Refining a minibinder against a YdeI/OmpD-associated protein

The target was a bacteriocin-protection protein of the YdeI/OmpD-associated family.

Target sequence: MSEDLRFADRGEFRKWLQGNASSDDGVWLIFGKAGGPKTLKASEALEEALCFGWIDGQMQKIDDVSYRKYFSQRRLNSKWSEKNKKLVAELEKRGLMTEHGRSKIEEAKANGQWDAPKAPGITDEDIERIAQILEPYEKAHANFLGMSPSVRKTYTRAYLDAKTDAGREKRLAWMVDRLNRNLKPM

Starting minibinder: SELEALRYVKNAFDDYYGYEFDGEDDESFKKYEEMEEMVEEFYEEHGGELDDDLLFELFLIILFKLFF

The predicted pose of the binder on its target:
Amino acid sequence: MSEDLRFADRGEFRKWLQGNASSDDGVWLIFGKAGGPKTLKASEALEEALCFGWIDGQMQKIDDVSYRKYFSQRRLNSKWSEKNKKLVAELEKRGLMTEHGRSKIEEAKANGQWDAPKAPGITDEDIERIAQILEPYEKAHANFLGMSPSVRKTYTRAYLDAKTDAGREKRLAWMVDRLNRNLKPM
Amino acid sequence: SELEALRYVKNAFDDYYGYEFDGEDDESFKKYEEMEEMVEEFYEEHGGELDDDLLFELFLIILFKLFF
Repeated sequence: MSEDLRFADRGEFRKWLQGNASSDDGVWLIFGKAGGPKTLKASEALEEALCFGWIDGQMQKIDDVSYRKYFSQRRLNSKWSEKNKKLVAELEKRGLMTEHGRSKIEEAKANGQWDAPKAPGITDEDIERIAQILEPYEKAHANFLGMSPSVRKTYTRAYLDAKTDAGREKRLAWMVDRLNRNLKPM
Repeated sequence: SELEALRYVKNAFDDYYGYEFDGEDDESFKKYEEMEEMVEEFYEEHGGELDDDLLFELFLIILFKLFF
């Protein structure tokens, strides 16, 4: 069982990663809040981790002024968020990415995880059904039709995955409110 | 694995809702803890076998529980 690690700044964590990025074991990093220990920020830790092919995981409270997050090497079939794809592209522009980090990206491209679809199983017929359901909501309907195919699929799955009529009604209300504001599902 | 499911749901909140769980915000941390419990319960209910469709369903269940 490894002890929790504490770094005063991101440079200390980067130095640790330079010596430890190939470890099969992950580590818990301590993050201090106001009144707590002086540490790097969680956002800084994520950026340094990504440079070396590592990723954050679970988060746990320690006390009122500190918490910890688990960091480890990406696994072979690990999924990539759009945020993290953008972060590694920016880190590469800044010259901060390492060969270890790049190799994890190449693995994800080779095994299909980098380009994996986010919301599989929605058909054009499903999307047309949702468009018909939205017809009474004139503004939401028009905005839905103007959304990209990916956005329309996401809204469609949000509606169709409801298990109860009450849940489905809540999701429809959520969809209409967001679509009236011409917003994506997030 | 349960940890992969947790990562999927965290990523979905970021990608689809624009929300990042923040350990420095007490309210956000409580939501994270509720999410973690819901992921664990859902994972066990499905015998530890969650495909992408079930993972997205889980994300939506948690989203509507915690934010709506």

All structures and binding effects described here came from computation rather than measurement.

Trial 1 made Y32H in the binder's second helix, where Tyr32 had packed on target Met59 and hydrogen-bonded to its backbone. The modeled complex suggested tighter binding than the starting design, and this variant became the working design. His32 lost that hydrogen bond but lay against both Gln58 and Met59 of the target, so the smaller ring may have fitted this strand better.

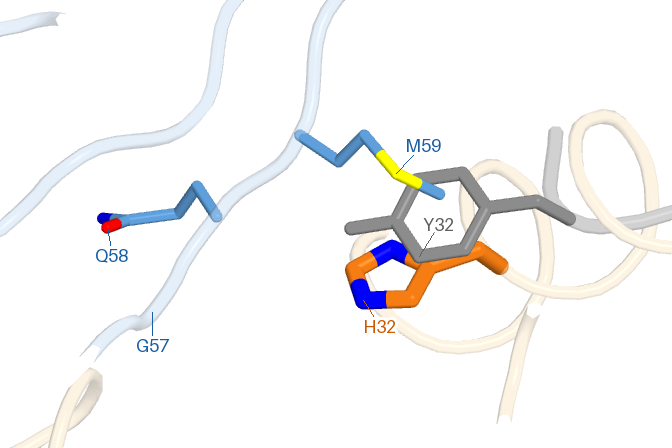
Y32H beside target Gly57, Gln58 and Met59, with the old side chain gray, the new one orange and target residues blue. In every panel, a dashed line is a polar contact in that particular model; the text follows the consensus of the predictions, so the two can differ.

Trial 2 combined L60V and F67W in the third helix, where Leu60 had rested on target Asp161 and Phe67 on target Met186. Set against the working design, the variant's predicted binding was inferior. Val60 reached target Trp174 instead, while Trp67 found no steady partner. Losing the aromatic contact with methionine may have contributed, though either mutation could have been responsible.

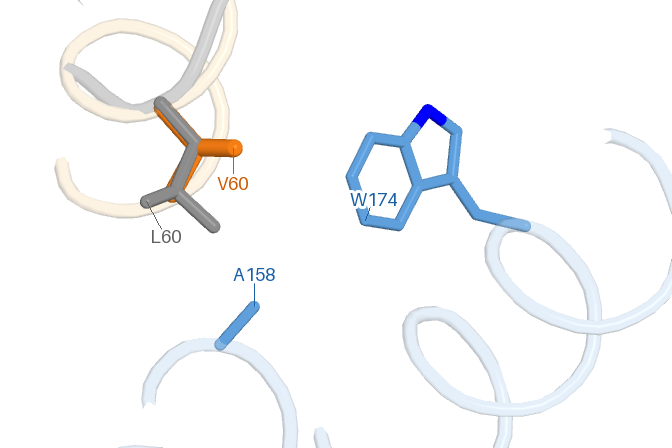
L60V near target Ala158 and Trp174, with the old binder laid onto the new pose.

Trial 3 paired K10T with F67S. Lys10, in the first helix, had hydrogen-bonded to the backbone of target Gly57, and Phe67 had packed on target Met186. Predicted binding was impaired. Thr10 kept no lasting contact and Ser67 only grazed Met186, so both shorter side chains probably lacked the reach of the originals.

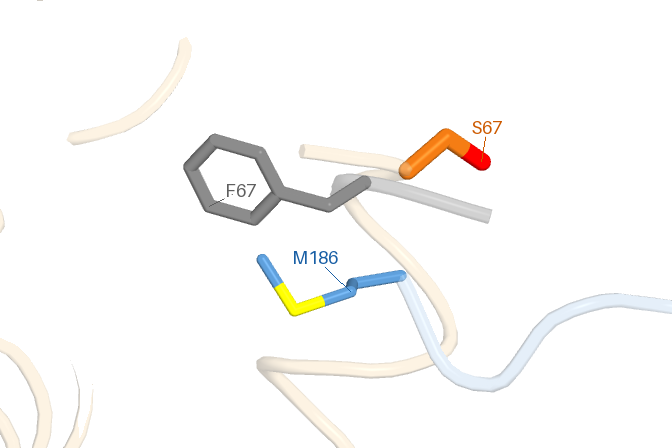
F67S near target Met186, with the old binder laid onto the new pose.

Trial 4 introduced Y8L and E36D. Tyr8 had lain against target Lys79, while Glu36 had packed on target Gln58 and hydrogen-bonded to the backbone of target Met59. The mutant was expected to bind far less avidly than the working design. It could not be placed reliably on the target, leaving the cause uncertain, although a lost aromatic face and a shortened side chain were both plausible costs.

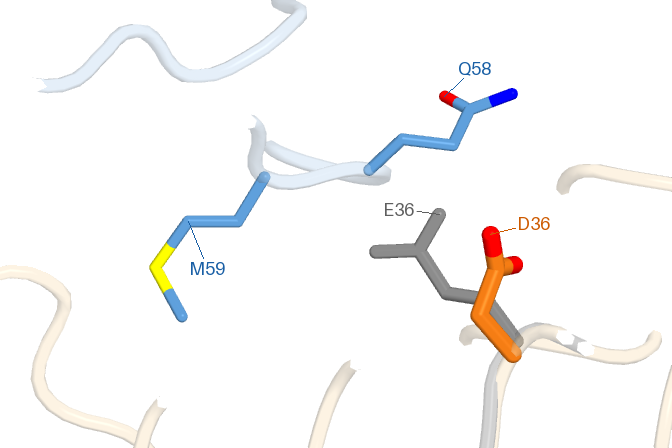
E36D near target Gln58 and Met59, with the variant laid onto the earlier design's pose.

Trial 5 tested D14W and L60K, replacing an aspartate that touched target Lys83 and the leucine beside target Asp161. The model suggested that the pair loosened binding. Trp14 spread over target Glu82 and Lys83 but gave up a negative charge next to that lysine. Lys60 made no steady contact, despite the acidic residue nearby. An opposite charge was apparently no guarantee of a salt bridge.

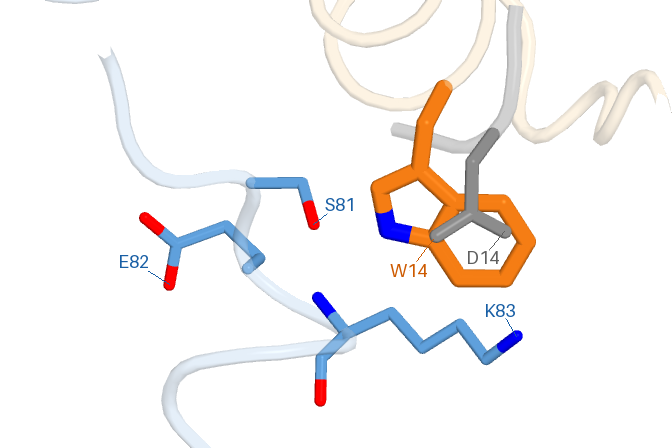
D14W beside target Ser81, Glu82 and Lys83.

Trial 6 made D15Y and E36Q. Asp15 had formed a salt bridge with target Lys118, packed on target Ser81 and Glu82, and hydrogen-bonded to the backbone of Glu82 despite their like charges. Glu36 had engaged target Gln58 and Met59. Compared with the working design, computed binding was weaker. Gln36 kept the glutamate's contacts, whereas Tyr15 moved to the target loop from Pro117 to Ala119, packing there and bonding to its backbone. The loss of Asp15's interactions seemed the likelier cost.

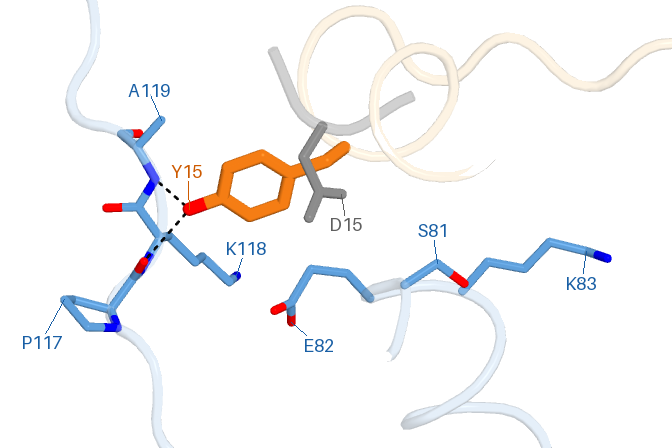
D15Y with target Ser81 to Lys83 and Pro117 to Ala119.

Trial 7 brought together N11H and F64Y. Asn11 had hydrogen-bonded to the backbone of target Lys79 and touched target Ser81, and Phe64 had packed on target Arg171. Predicted binding was essentially preserved, and the working design stayed as it was. His11 retained only the Ser81 contact, and Tyr64 just brushed target Lys170. New hydrogen bonds from binder Arg7 to target Ser72 and the backbone of target Ile55 may have offset those losses.

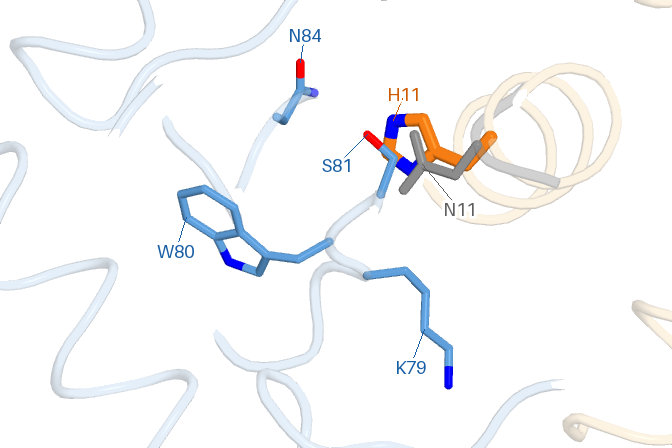
N11H among target Lys79, Trp80, Ser81 and Asn84.

Trial 8 applied L3I and Y17W to the first helix. Leu3 had packed on target Tyr70, and Tyr17 on target Thr154, Pro185 and Met186. The mutant was predicted to bind much less avidly than the working design. Trp17 kept the same partners, but Ile3 had no steady contact. Branching close to the backbone may have kept isoleucine from Tyr70, though the contacts hardly explained so large a drop.

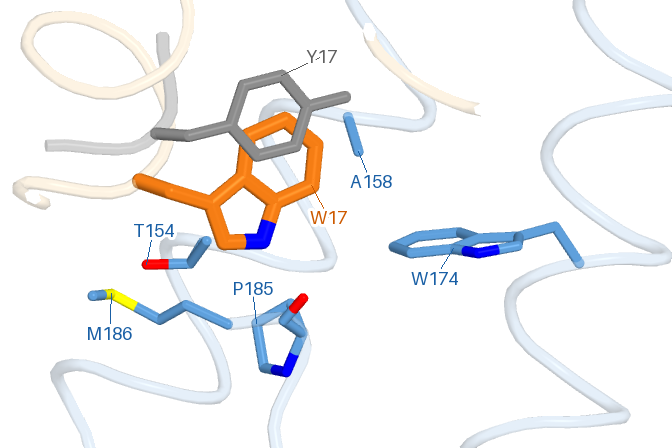
Y17W with target Thr154, Ala158, Trp174, Pro185 and Met186.

Trial 9 changed two neighbors through R7K and Y8F. Arg7 had packed on target Ile55 and hydrogen-bonded to the backbone of target Asp56, while Tyr8 had lain on target Lys79. The modeling suggested greatly loosened binding. No trustworthy pose emerged to show why. Conservative as they looked, the mutations removed arginine's broad hydrogen-bonding group and tyrosine's hydroxyl, and either might have mattered.

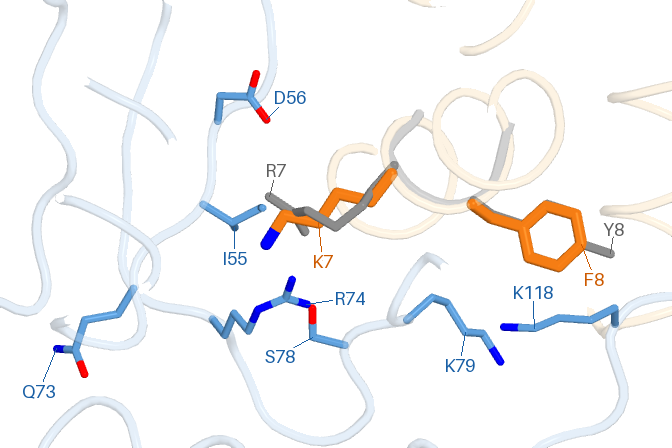
R7K and Y8F near target Ile55, Asp56 and Lys79, with the variant laid onto the earlier design's pose.

Trial 10 made E20K alone, in the loop after the first helix, where Glu20 had formed a salt bridge with target Lys83. Measured against the working design's prediction, its computed binding was far inferior. The model settled on no dependable pose, but reversing the charge probably turned an attraction to Lys83 into repulsion.

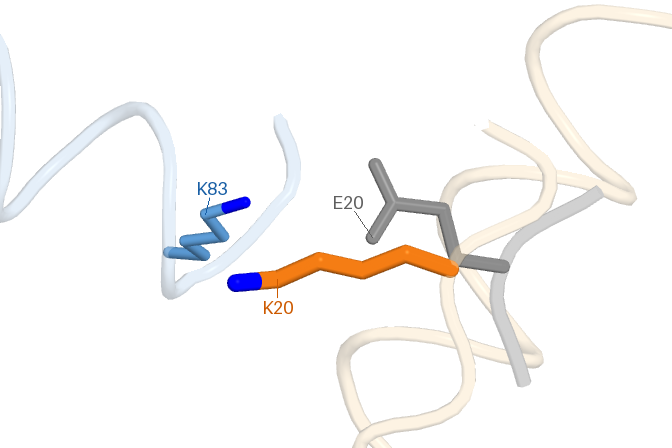
E20K and target Lys83.

Trial 11 combined L3G and G23V. Leu3 had rested on target Tyr70, and Gly23, in a loop, had only skimmed target Lys33, Met59 and Tyr67. Predicted binding was severely impaired. With the variant's placement uncertain, the reason could only be inferred. Glycine at position 3 removed a packing side chain and may have weakened the helix, while valine may have strained or crowded the loop.

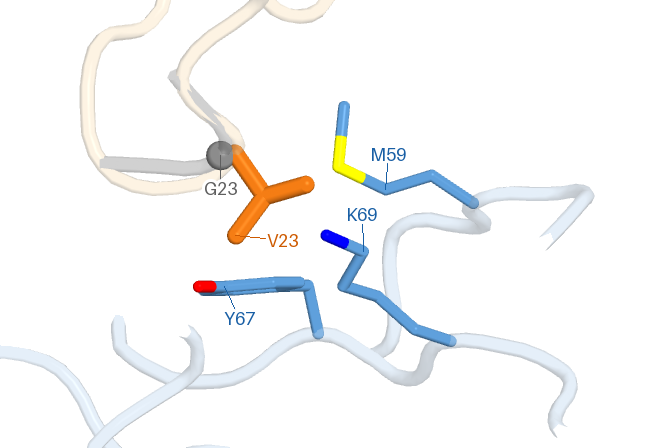
G23V near target Met59, Tyr67 and Lys69, with the variant laid onto the earlier design's pose.

Trial 12 introduced N11R and L60H, replacing the asparagine that engaged target Lys79 and Ser81 and the leucine on target Asp161. The mutant was expected to bind far more weakly than the working design. Arg11 touched both former partners but lost the backbone hydrogen bond and brought positive charge close to Lys79. His60 made only glancing contact with target Ala158 and Trp174. Since His11 had lost the same bond in trial 7 without a net penalty, repulsion and poorer packing were the likelier explanations.

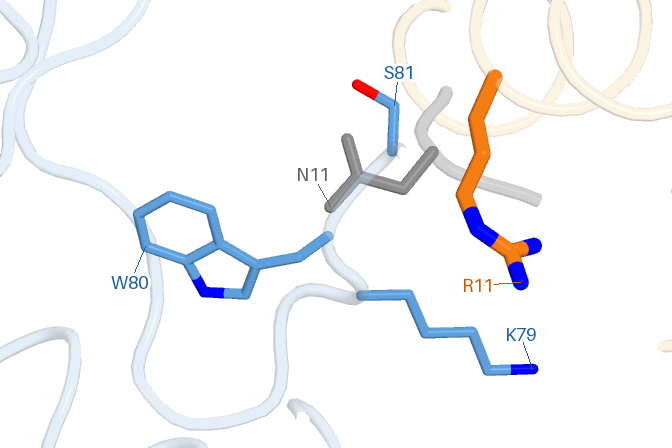
N11R beside target Lys79, Trp80 and Ser81.

Trial 13 tested L6T and E36H. Both original residues had packed on target Gln58, and Glu36 had also bonded to the backbone of target Met59. The modeled complex pointed to much looser binding. Thr6 lost steady contact, while His36 packed on and hydrogen-bonded to Gln58 but no longer held Met59. The salt bridge from binder Asp52 to target Lys79 also disappeared. A weaker hold on the strand may have unsettled the wider interface.

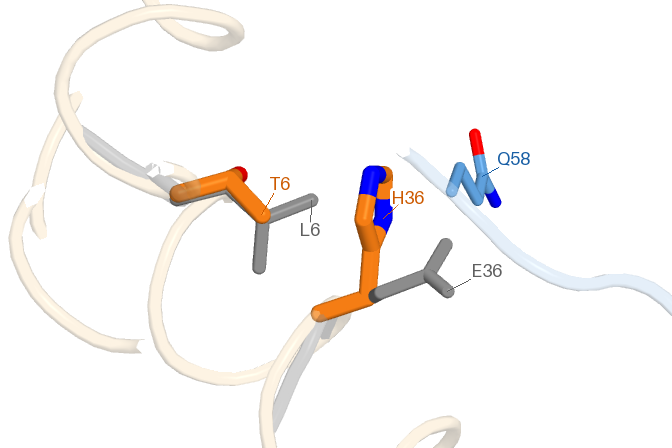
E36H and L6T near target Gln58, with the old binder laid onto the new pose.

Trial 14 paired E36Q with F56Y. Glu36 had engaged target Gln58 and Met59, while Phe56, in the third helix, had scarcely reached target Arg157. The variant's predicted binding was far superior to that of the working design, and both mutations were carried forward. Gln36 preserved the earlier contacts. Tyr56 packed on target Ala119 and hydrogen-bonded to target Asp161, and binder Tyr17 gained contacts with target Arg157 and Ala158. The added hydroxyl offered an attractive explanation, but neither mutation was tested alone.

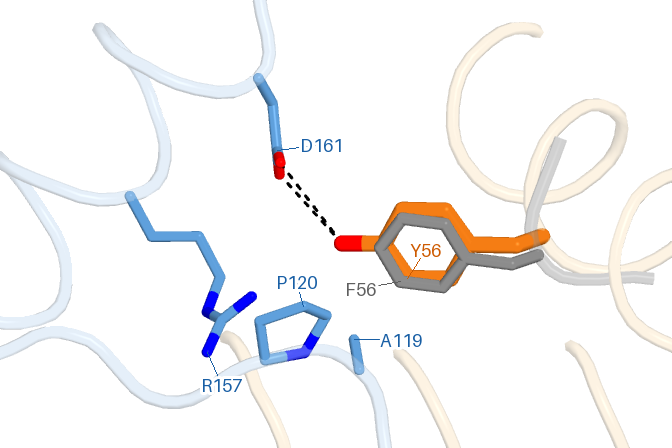
F56Y among target Ala119, Pro120, Arg157 and Asp161.

Trial 15 made Y17L and F67I. Tyr17 had by then packed on target Thr154, Arg157, Ala158 and Met186, with hydrogen bonds to target Asp161 and the Ala158 backbone. Phe67 had also rested on Met186. Computed binding was sharply impaired. Neither Leu17 nor Ile67 kept a steady contact, suggesting that hydrophobicity alone could not replace the reach and shape of these rings.

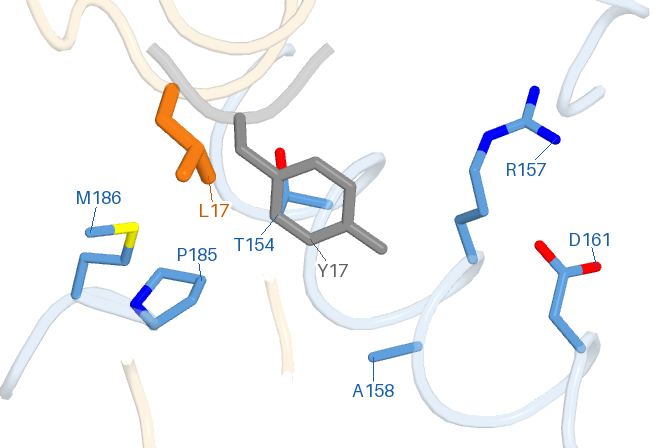
Y17L with target Thr154, Arg157, Ala158, Asp161, Pro185 and Met186.

Trial 16 combined L3H and D26W. Leu3 had packed on target Gly57 and Tyr70, and Asp26, in the second helix, had formed a salt bridge with target Lys33. The mutant was predicted to bind far less avidly than the working design. No reliable complex was obtained, though a more polar residue at position 3 and the loss of the charge pair were both possible causes.

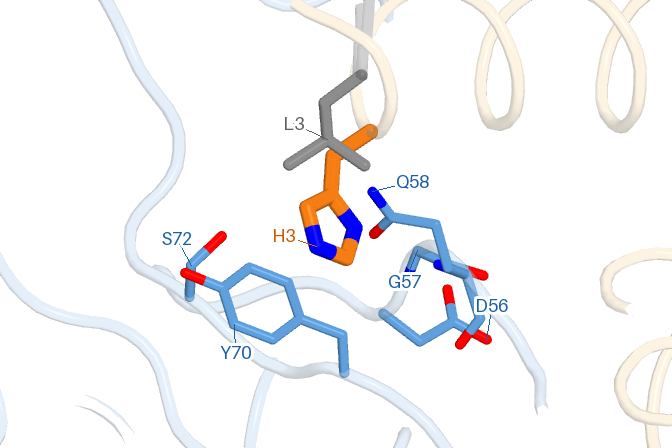
L3H near target Gly57, Gln58 and Tyr70, with the variant laid onto the earlier design's pose.

Trial 17 made only S28D, at a second-helix position with no steady target contact. The model suggested that it loosened binding greatly. Asp28 made no steady contact either, so direct interactions did not explain the result. Binder Leu3 left target Gly57, and binder Glu4 lost its hydrogen bond to target Ser78. Another negative charge beside the binder's acidic loop may have disturbed its shape.

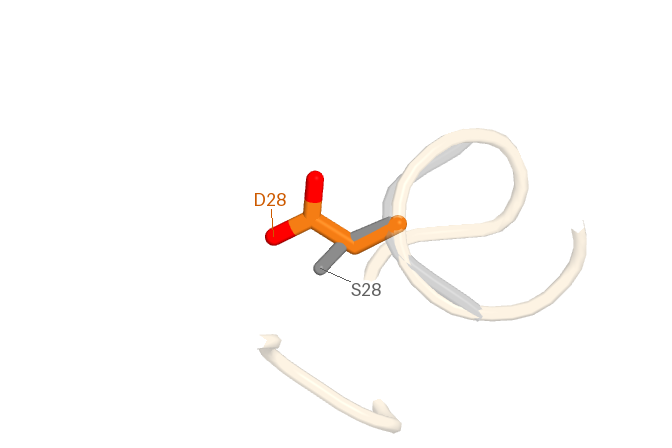
S28D with the old binder laid onto the new pose and no target residue close enough to draw.

Trial 18 introduced E4D and K10L. Glu4 had packed on and hydrogen-bonded to target Ser78. Lys10 had bonded to the backbone of target Gly57 while sitting near the like charge of target Lys69. Against the working design, predicted binding was superior, and both mutations were kept. Asp4 lay against target Arg75 and Asn77, Leu10 packed on Gly57, and binder Arg7 gained a salt bridge with target Asp56. Thr10 had also removed the positive charge, in a variant predicted to be weaker, so leucine's packing may have mattered too. The two mutations' contributions could not be separated.

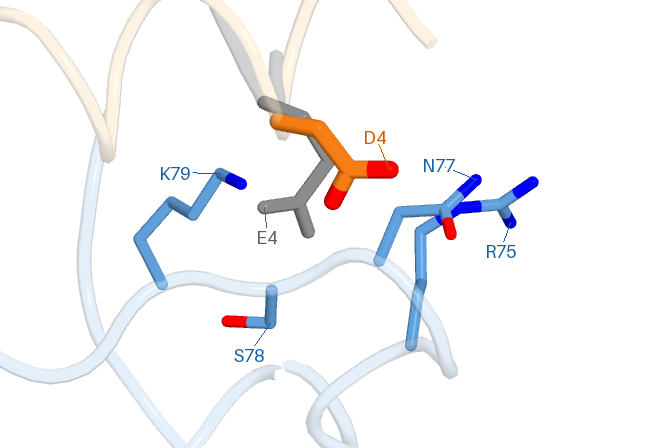
E4D beside target Arg75, Asn77, Ser78 and Lys79.

The best design overall carried E4D, K10L, Y32H, E36Q and F56Y. Its interface was modeled with confidence, and its predicted binding was far stronger than that of the starting design.

Final minibinder: SELDALRYVLNAFDDYYGYEFDGEDDESFKKHEEMQEMVEEFYEEHGGELDDDLLYELFLIILFKLFF

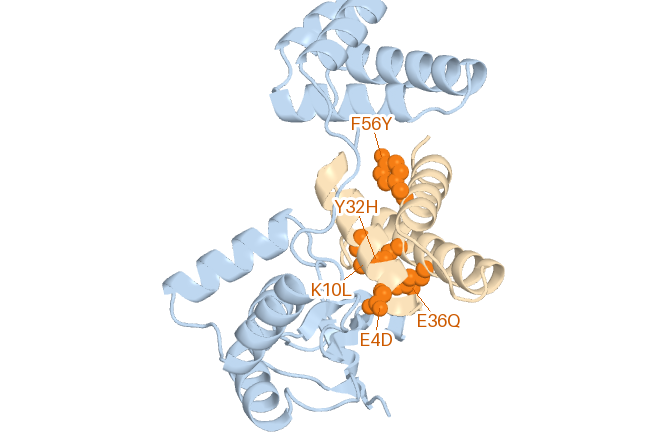
The whole final complex, with the target pale blue, the binder pale orange and side chains that differ from the start as orange spheres.

The predictions favored a binder that covered the target strand from Ile55 to Met59 with leucines at positions 3, 6 and 10, supported by Arg7, His32 and Gln36. They favored acidic side chains at binder positions 15, 20, 26 and 52, facing target Lys118, Lys83, Lys33 and Lys79, respectively, with Tyr8 and Asn11 also engaging Lys79. Around target Arg157, Asp161 and Met186, they favored aromatic residues, with tyrosines at binder positions 17 and 56 offering both packing and hydrogen bonds, and Phe67 resting on the methionine. Leu60 was preferred nearby.

The models argued against positive charge beside the target's lysines, against shrinking the packing residues, and against aspartate at binder position 28, even without a direct contact. Because most mutations came in pairs, the clearest single-position lessons were the predicted preferences for histidine over tyrosine at 32, glutamate over lysine at 20, and serine over aspartate at 28.